# Antibody variants against TsaE

The target is the tRNA threonylcarbamoyladenosine biosynthesis protein TsaE.

Target sequence: MPDKRELNKIITNSPEETVGVGKKIASRLKSGDIIYLYGELGSGKTVLVKGICQGLGVKEDVTSSSFVIATEYKGKILVSHIDLYRLDKGDIAELPIDEYILQDGITLIEWADRINNRYKEGLCIKINIIGTNKREFIFENFRD

Starting Fv, with each chain numbered sequentially: VH: QVQLQESGPGLVKPSETLSLTCTVSGFLMVAYSWHWVRQAPGKGLEWLGVIQHEGDFLYNTPFTSRLTISVDTSKNQFSLKLSSVTAADTAVYYCARDSSKYLDHWGQGTLVTVSS VL: EIVLTQSPDFQSVTPKEKVTITCRASQSNGYGVHWYQQKPDQSPKLLIKHSDHLLSGIPSRFSGSGSGTDFTLTINSLEAEDAATYYCQQLYNKRITFGQGTKLEIK

Structure prediction before any mutation:
Amino acid sequence: MPDKRELNKIITNSPEETVGVGKKIASRLKSGDIIYLYGELGSGKTVLVKGICQGLGVKEDVTSSSFVIATEYKGKILVSHIDLYRLDKGDIAELPIDEYILQDGITLIEWADRINNRYKEGLCIKINIIGTNKREFIFENFRD
Amino acid sequence: QVQLQESGPGLVKPSETLSLTCTVSGFLMVAYSWHWVRQAPGKGLEWLGVIQHEGDFLYNTPFTSRLTISVDTSKNQFSLKLSSVTAADTAVYYCARDSSKYLDHWGQGTLVTVSS
Amino acid sequence: EIVLTQSPDFQSVTPKEKVTITCRASQSNGYGVHWYQQKPDQSPKLLIKHSDHLLSGIPSRFSGSGSGTDFTLTINSLEAEDAATYYCQQLYNKRITFGQGTKLEIK
């Protein structure tokens, strides 16, 4: 088993480096994977999602505005991007999130702390702000 | 099972305001965007506009001066008002749910005729 | 603003034939198209999302392809129930655009 501290932690010093981390993550993903993203507002969750999508060959603007909480993108495989930021706890309890989870694609969930542990086990990324342009990424359940 | 249903008057006089309501059941409204689309007899689909929540809407350019879309999540409804109608506004009006850049659920449509 | 142009506008077809409908976008923007079927006196029904992803419950004789500006809906071995009008659609800059429609009639 690889050393958890070394595999479980990456530090970035710019948004561009965070995109690079996203591309590296993308190369390790398989159909059906769910990625749960945790972190404060402004921590870089969407920047990381952009990097993951780029690594999966998505050509669309990942950060373009959408009037929905879940957006699908097409790369080499479908990507479902769920952002729970705008929903309160009552709304989320009624949300049929299972409908957005892809069996033949990748599912990315931002603000995953707003859902309970009702879903299958997935890959977890916690993003900590440790400086103006510095971010710390802590990874759980990633395969080697 | 019907999950979107259009309702409103089927006949509107020229120069008056066309008003329709879509009742949504079985969906959490705040999770989706809600669209109006119309179809004149024998013609194609014409997108009118979208609303997600109060204050977050967009109208198709030809309709910006005449169209109002509003939402009332407490009633599970969103509505359409089109002012100063003419015979050219005669169409079947559909409400539809936007799931992820496509319209995956549609109402049955309601014909509105503009005639004196 | 995106314009979606379908071809042909109308086609009279024989059962069991292969039918191809095209949709051309006025510019490439990295987005696919979505395809709808509308039978007479019915609401549109989503058939294919993201150019080539067939929705659950749609017969396997339907397929989609394309990228960039050129997209295709194919019906392999047409059935009489497939007589309908077909629309492509794209969402770009928060706005929905439909193609003008392709009407298929059975001979």
């Amino acid at each position: 088993m690889p050393d958890k501290r070394e595999l479980n932690k990456i530090i970035t010093n710019s948004p561009e480096e965070t995109v690079g981390v996203g591309k590296k993550i993308a190369s390790r993903l398989k159909s059906g994977d769910i990625i749960y993203l945790y972190g404060e507002l402004g921590s870089g969750k969407t920047v990381l999602v952009k990097g993951i999508c780029q690594g999966l060959g998505v050509k669309e603007d990942v950060t373009s505005s959408s009037f929905v909480i879940a957006t699908e993108y097409k790369g080499k495989i479908l990507v479902s991007h769920i952002d729970l930021y705008r929903l309160d706890k009552g709304d989320i309890a009624e949300l049929p999130i299972d409908e957005y989870i892809l069996q033949d694609g990748i599912t990315l969930i931002e603000w995953a702390d707003r859902i309970n542990n009702r879903y299958k086990e997935g890959l977890c990324i916690k993003i900590n702000i440790i400086g103006t342009n510095k971010r710390e990424f802590i990874f759980e359940n990633f395969r080697d | 099972q019907v999950q979107l249903q259009e309702s409103g008057p089927g006949l509107v006089k020229p120069s008056e305001t066309l008003s329709l309501t879509c009742t949504v059941s079985g969906f959490l409204m705040v999770a989706y965007s809600w669209h109006w689309v119309r179809q004149a007899p024998g013609k194609g689909l014409e997108w009118l506009g979208v609303i997600q929540h109060e204050g977050d809407f967009l109208y198709n350019t030809p309709f910006t001066s005449r169209l109002t879309i509003s939402v009332d999540t407490s009633k599970n409804q969103f509505s359409l008002k089109l002012s100063s109608v003419t015979a050219a506004d005669t169409a079947v009006y559909y409400c539809a749910r936007d799931s992820s850049k496509y319209l995956d659920h549609w109402g049955q449509g309601t014909l509105v005729t503009v005639s004196s | 603003e995106i314009v979606l142009t379908q071809s042909p506008d109308f086609q009279s077809v024989t059962p069991k034939e292969k039918v191809t409908i095209t949709c051309r976008a006025s510019q490439s923007n990295g987005y696919g198209v979505h395809w709808y079927q509308q039978k007479p006196d019915q609401s549109p029904k989503l058939l294919i999302k993201h150019s080539d992803h067939l929705l659950s419950g749609i017969p396997s004789r339907f397929s989609g392809s394309g990228s960039g500006t050129d997209f295709t809906l194919t019906i392999n071995s047409l059935e009489a129930e497939d007589a309908a009008t077909y629309y492509c659609q794209q969402l770009y800059n928060k706005r929905i655009t439909f193609g003008q429609g392709t009407k298929l009639e059975i001979k």

Every structure and binding effect described here is computed, not measured.

## The VH loops around target F67

The first candidate is VH Q52N/F57T, in CDR-H2. VH Q52 rests against target F67 and hydrogen-bonds to its backbone, while VH F57 has no steady contact. What follows for predicted binding is enhancement, so this becomes the parent sequence.

VH N52 stays against target F67, VH T57 grazes it, and VH E54 gains a salt bridge to target R86. The hydrogen bond to target Y100 shifts from VH Y32 to the VH A31 backbone. Smaller side chains may let the loops settle differently, though neither mutation is tested alone.

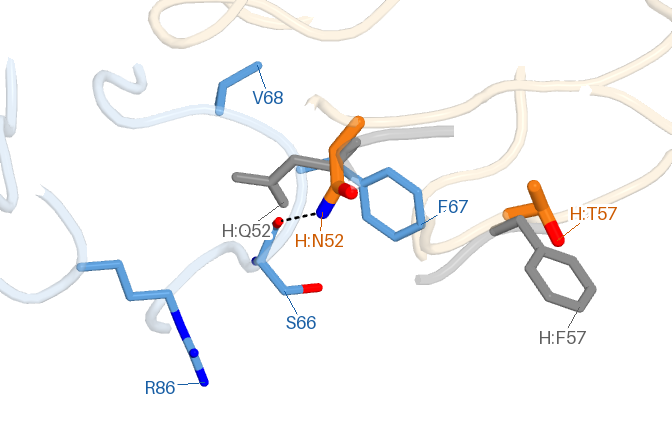
VH Q52N/F57T near target S66, F67, V68 and R86, with old side chains gray, new ones orange and target residues blue. Throughout, dashed lines are the polar contacts of just the one model drawn; the discussion ignores those that don't recur across predictions.

Next comes VH V30A/S33G in CDR-H1, where the valine touches target L87 and the serine touches target F67. Introduce the pair and you get an improvement in predicted binding, and both mutations carry forward.

VH A30 now meets target D91, and two backbone-to-backbone hydrogen bonds appear: VH G33 with target F67, and VH A31 with target I69. Trimming the side chains probably lets the two main chains approach closely enough to pair.

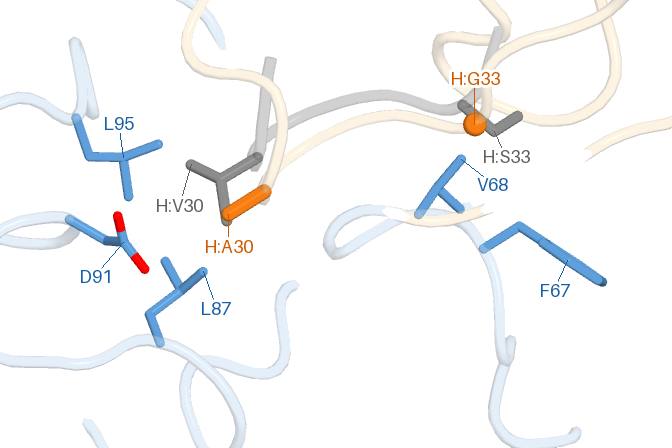
VH V30A/S33G with target F67, V68, L87, D91 and L95.

VH G33Y/E54L replaces that backbone-paired glycine and the glutamate bridging to target R86. Modelled binding is far down against the parent sequence.

VH Y33 lies against target F67 and V68, but both backbone bonds disappear, and VH L54 finds no steady partner. The ring plausibly props the main chains apart, with the lost salt bridge perhaps adding to the cost.

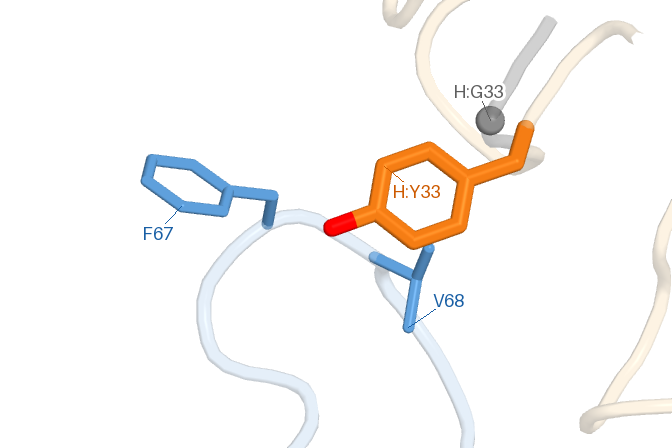
VH G33Y beside target F67 and V68.

## Contacts with target Y100 and E60

VH Y32R comes with VL Y31R. The VH tyrosine touches and hydrogen-bonds to target Y100, and the VL tyrosine, in CDR-L1, leans on target E60. The predicted result is no net effect, so the parent sequence stays.

The arginines form salt bridges to target E99 and E60, respectively, and VH R32 keeps the bond to target Y100. However, CDR-H1 loses its backbone pairing, which may cancel the benefit of matching charges.

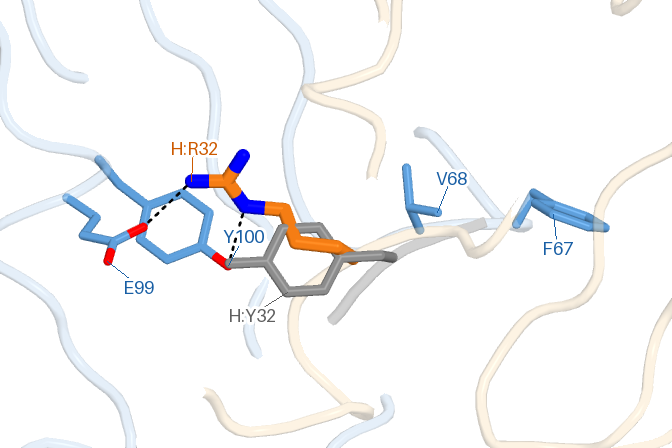
VH Y32R with target F67, V68, E99 and Y100.

VL Y31W/D52Y changes the tyrosine on target E60 and the CDR-L2 aspartate that bridges to target K74. Make these mutations and you get a decline in computed binding.

VL W31 still touches target E60, but VL Y52 only brushes target K74, which also loses its bond to the VL H50 backbone. Extra aromatic surface seems a poor trade for those polar contacts.

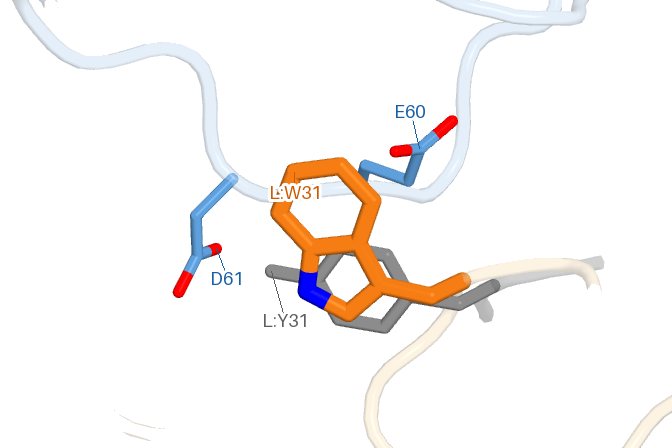
VL Y31W beside target E60 and D61.

## Across the VH contact surface

In VH L28S/S100T, the original CDR-H1 leucine sits against target D91 and L95. The CDR-H3 serine touches target T71 and E72, bonding to the latter's backbone. Predicted binding falls far below that of the parent sequence.

VH S28 hardly reaches target E94. VH T100 adds contact with target Y100 but loses the backbone bond. Lost hydrophobic cover and an awkward extra methyl group could both contribute.

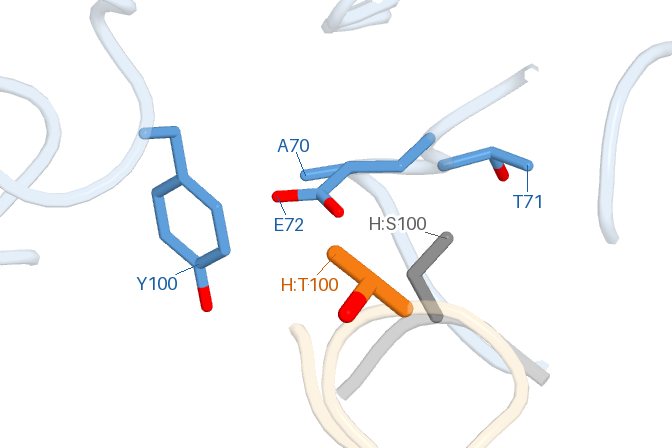
VH S100T among target A70, T71, E72 and Y100.

VH G33E/N52V alters the glycine paired with target F67 and the asparagine, which in the current parent sequence touches that residue and bonds to the target S66 backbone. What follows is severe impairment of predicted binding.

VH V52 keeps the nonpolar contact but cannot supply the hydrogen bond. Like tyrosine earlier, VH E33 presses on target F67 and V68 while the backbone pairing vanishes. Two such different side chains having the same effect suggests that bulk is the problem.

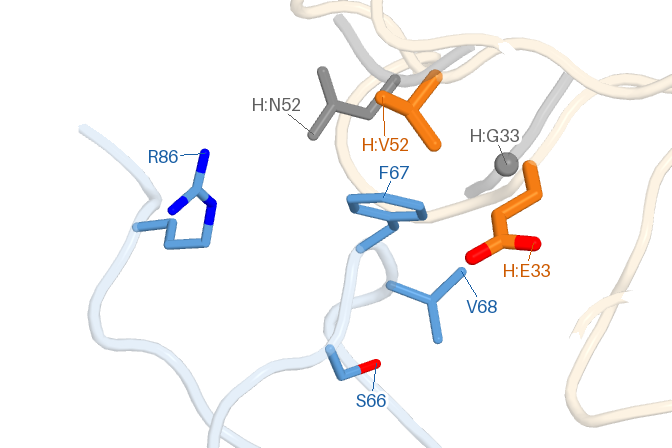
VH G33E/N52V with target S66, F67, V68 and R86.

VH Y32I/I51Y swaps out the tyrosine bonded to target Y100 and an isoleucine that just skims target F67. Introduce both and modelled binding declines.

VH I32 touches target Y100 without a hydrogen bond, and VH Y51 has no lasting contact. VH L28 also leaves target D91 and L95, and VH N52 loses its bond to target S66, so both loops may be displaced.

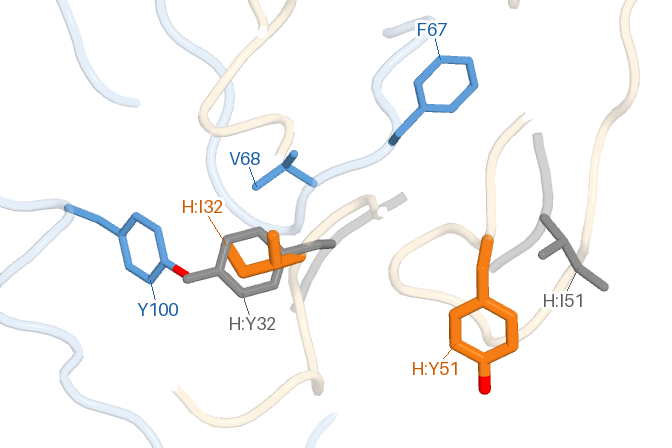
VH Y32I/I51Y with target F67, V68 and Y100.

## CDR-H3 and its neighbours

VH Y102E is paired with VL D52S. The tyrosine touches and hydrogen-bonds to target E72, and the aspartate bridges to target K74. Computed binding is down against the parent sequence.

VH E102 makes no steady contact, VL S52 holds target K74 by only a hydrogen bond, and VL H50 loses its bonds to target E72 and K74. Placing a carboxylate near the acidic target E72 probably causes repulsion.

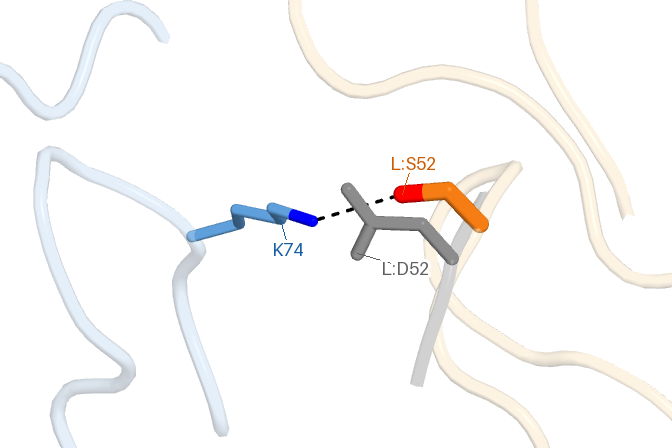
VL D52S beside target K74.

VH L28S/S99D again removes the leucine on target D91 and L95, this time along with a serine that lightly touches target V68 and A70. The predicted consequence is impaired binding.

Both new residues make only glancing contact, and VH Y102 no longer rests against target E72. Both candidates containing VH L28S lose ground, which suggests that the leucine matters without isolating its effect.

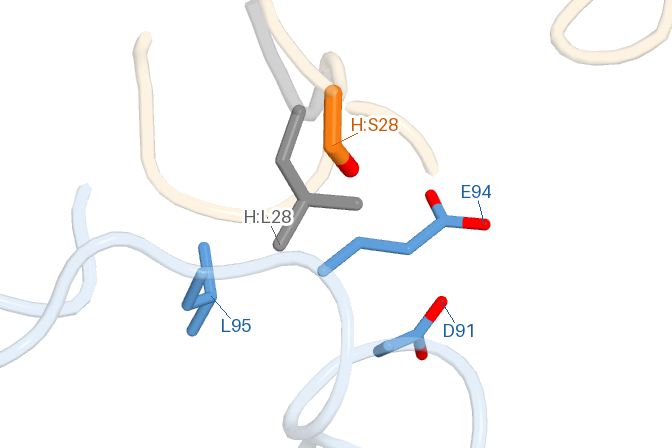
VH L28S near target D91, E94 and L95.

VH D98Q is a single mutation at a residue lying against target V68. Introduce it and you get better predicted binding, so it joins the parent sequence.

VH Q98 keeps that contact, while VL K94 in CDR-L3 gains a hydrogen bond to target S66 and contact with target F67. Here the credit belongs to one mutation. A neutral amide is likely easier to bury beside valine than a charged carboxylate is.

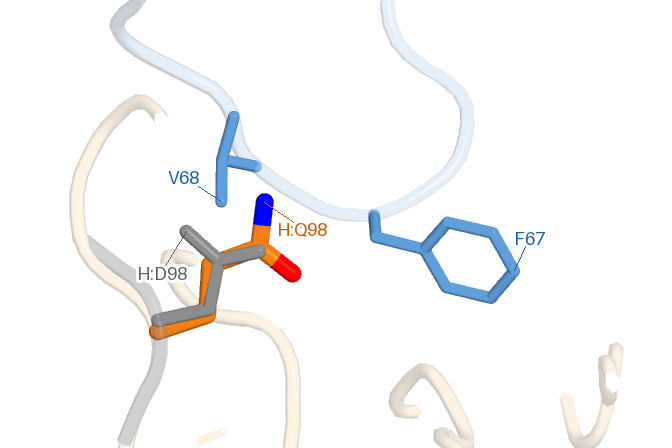
VH D98Q beside target F67 and V68.

## CDR-H1 and the VL loops

VH Y32L comes with VL H50Y. The tyrosine bonds to target Y100, while the histidine touches target E72 and L78, bonds to E72, and reaches target K74 with a backbone hydrogen bond. Predicted binding is sharply down from the parent sequence.

VH L32 retains contact without the hydrogen bond, and VL Y50 now bonds to the backbone of target E72. Either could be costly, although the earlier isoleucine result also hints that VH 32 prefers a side chain able to hydrogen-bond.

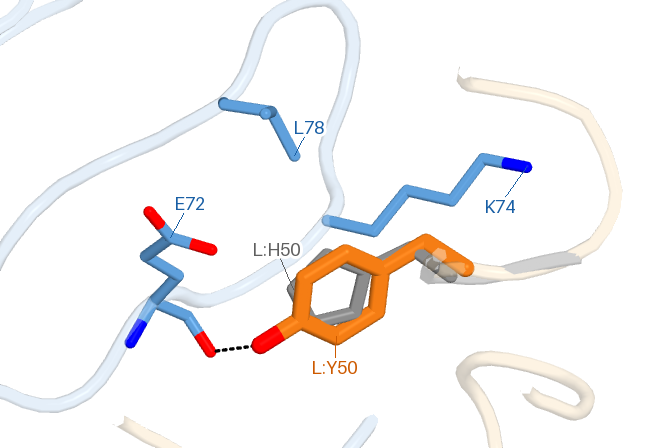
VL H50Y with target E72, K74 and L78.

VH G33S with VL Y31K changes the glycine paired with target F67 and the tyrosine on target E60. What follows in the model is weaker binding.

VH S33 keeps the backbone bond and VL K31 adds a salt bridge to target E60, though VL K94 loses its bond to target S66. These contacts do not clearly explain the decline.

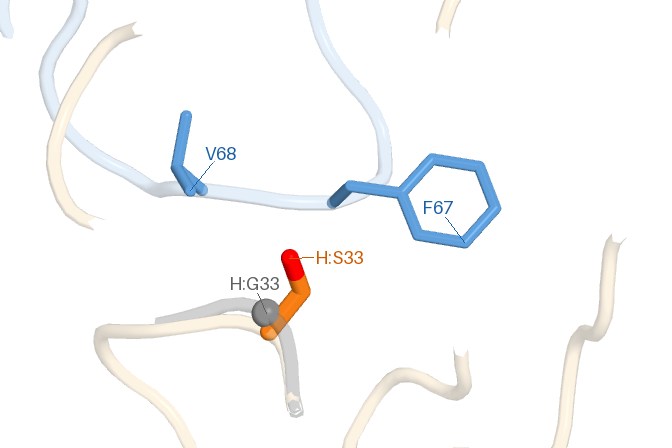
VH G33S beside target F67 and V68.

## CDR-L2 at target E72, K74 and L78

VL H50R/D52Y replaces the histidine that contacts all three of these target residues and the aspartate bridging to target K74. Make both mutations and you get no real shift in predicted binding, so neither is kept.

VL R50 forms a salt bridge to target E72, and VL Y52 lies against target K74. The new bridge may compensate for the lost one, something the earlier VL D52Y candidate lacks.

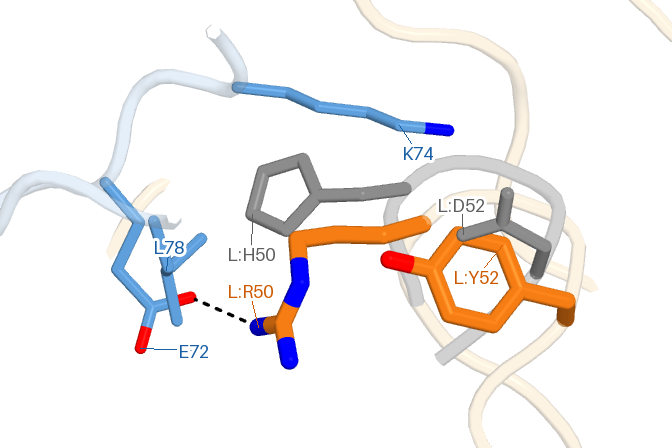
VL H50R/D52Y with target E72, K74 and L78.

In VL Y31A/H53I, the outgoing tyrosine touches target E60, and the histidine touches target K74 and L78. Computed binding is up, and this becomes the parent sequence.

VL A31 still meets target E60, VL I53 rests on target L78, and VH K101 gains contact with target Y73. Isoleucine may suit the neighbouring leucine, or removing the tyrosine ring may allow a closer fit.

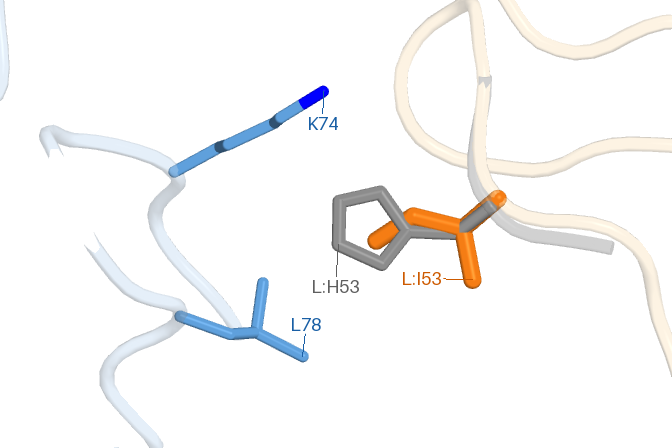
VL H53I beside target K74 and L78.

VH Y102V with VL I53S removes the tyrosine bonded to target E72 and the isoleucine on target L78. For predicted binding, there is no net effect, and the parent sequence stands.

VH V102 has no steady contact, and VL S53 only grazes target K74. The contacts do not explain this tolerance. It does suggest that neither original side chain is essential, and that any cost of VH Y102E comes more from charge than from losing the ring.

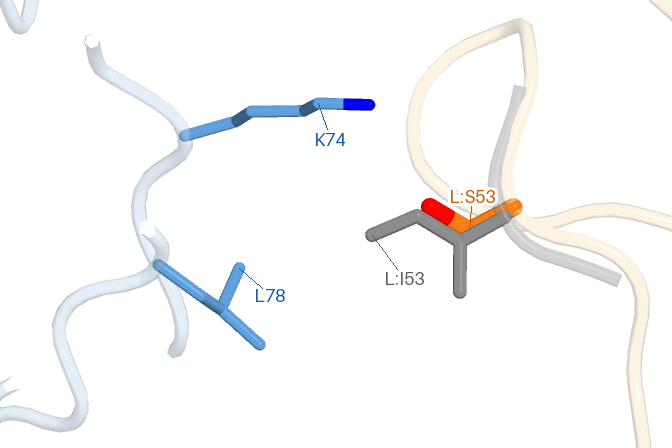
VL I53S beside target K74 and L78.

## The whole interface

The best candidate carries VH V30A/S33G/Q52N/F57T/D98Q and VL Y31A/H53I, and is predicted to bind far better than the starting Fv.

Its sequence: VH: QVQLQESGPGLVKPSETLSLTCTVSGFLMAAYGWHWVRQAPGKGLEWLGVINHEGDTLYNTPFTSRLTISVDTSKNQFSLKLSSVTAADTAVYYCARQSSKYLDHWGQGTLVTVSS VL: EIVLTQSPDFQSVTPKEKVTITCRASQSNGAGVHWYQQKPDQSPKLLIKHSDILLSGIPSRFSGSGSGTDFTLTINSLEAEDAATYYCQQLYNKRITFGQGTKLEIK

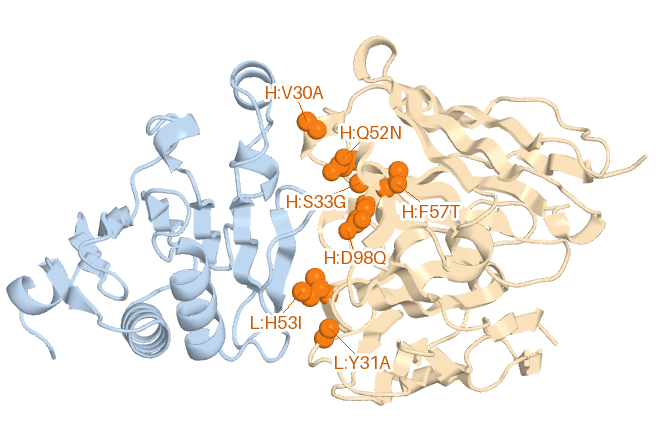
The final complex, with the target pale blue, the binder pale orange and side chains that differ from the start as orange spheres.

The predictions favor a compact CDR-H1, with alanine at VH 30 and glycine at VH 33, whose backbone pairs with target F67 and I69. Around it, they favor leucine at VH 28, a hydrogen-bonding side chain at VH 32 facing target Y100, and neutral amides at VH 52 and 98. VH V50, VH L58 and VL K94 surround target F67.

Complementary charges complete the modelled interface: VH E54 with target R86, VH K101 with target E60, VL K49 with target E72, and VL D52 with target K74. Histidine or arginine fits at VL 50, alanine suffices at VL 31, and VL 53 appears tolerant.

Since most mutations come in pairs, the cautions are inferences. The predictions argue most strongly against bulk at VH 33, and also against serine at VH 28, aliphatic residues at VH 32, an acid at VH 102, and giving up the salt bridge to target K74 without compensation.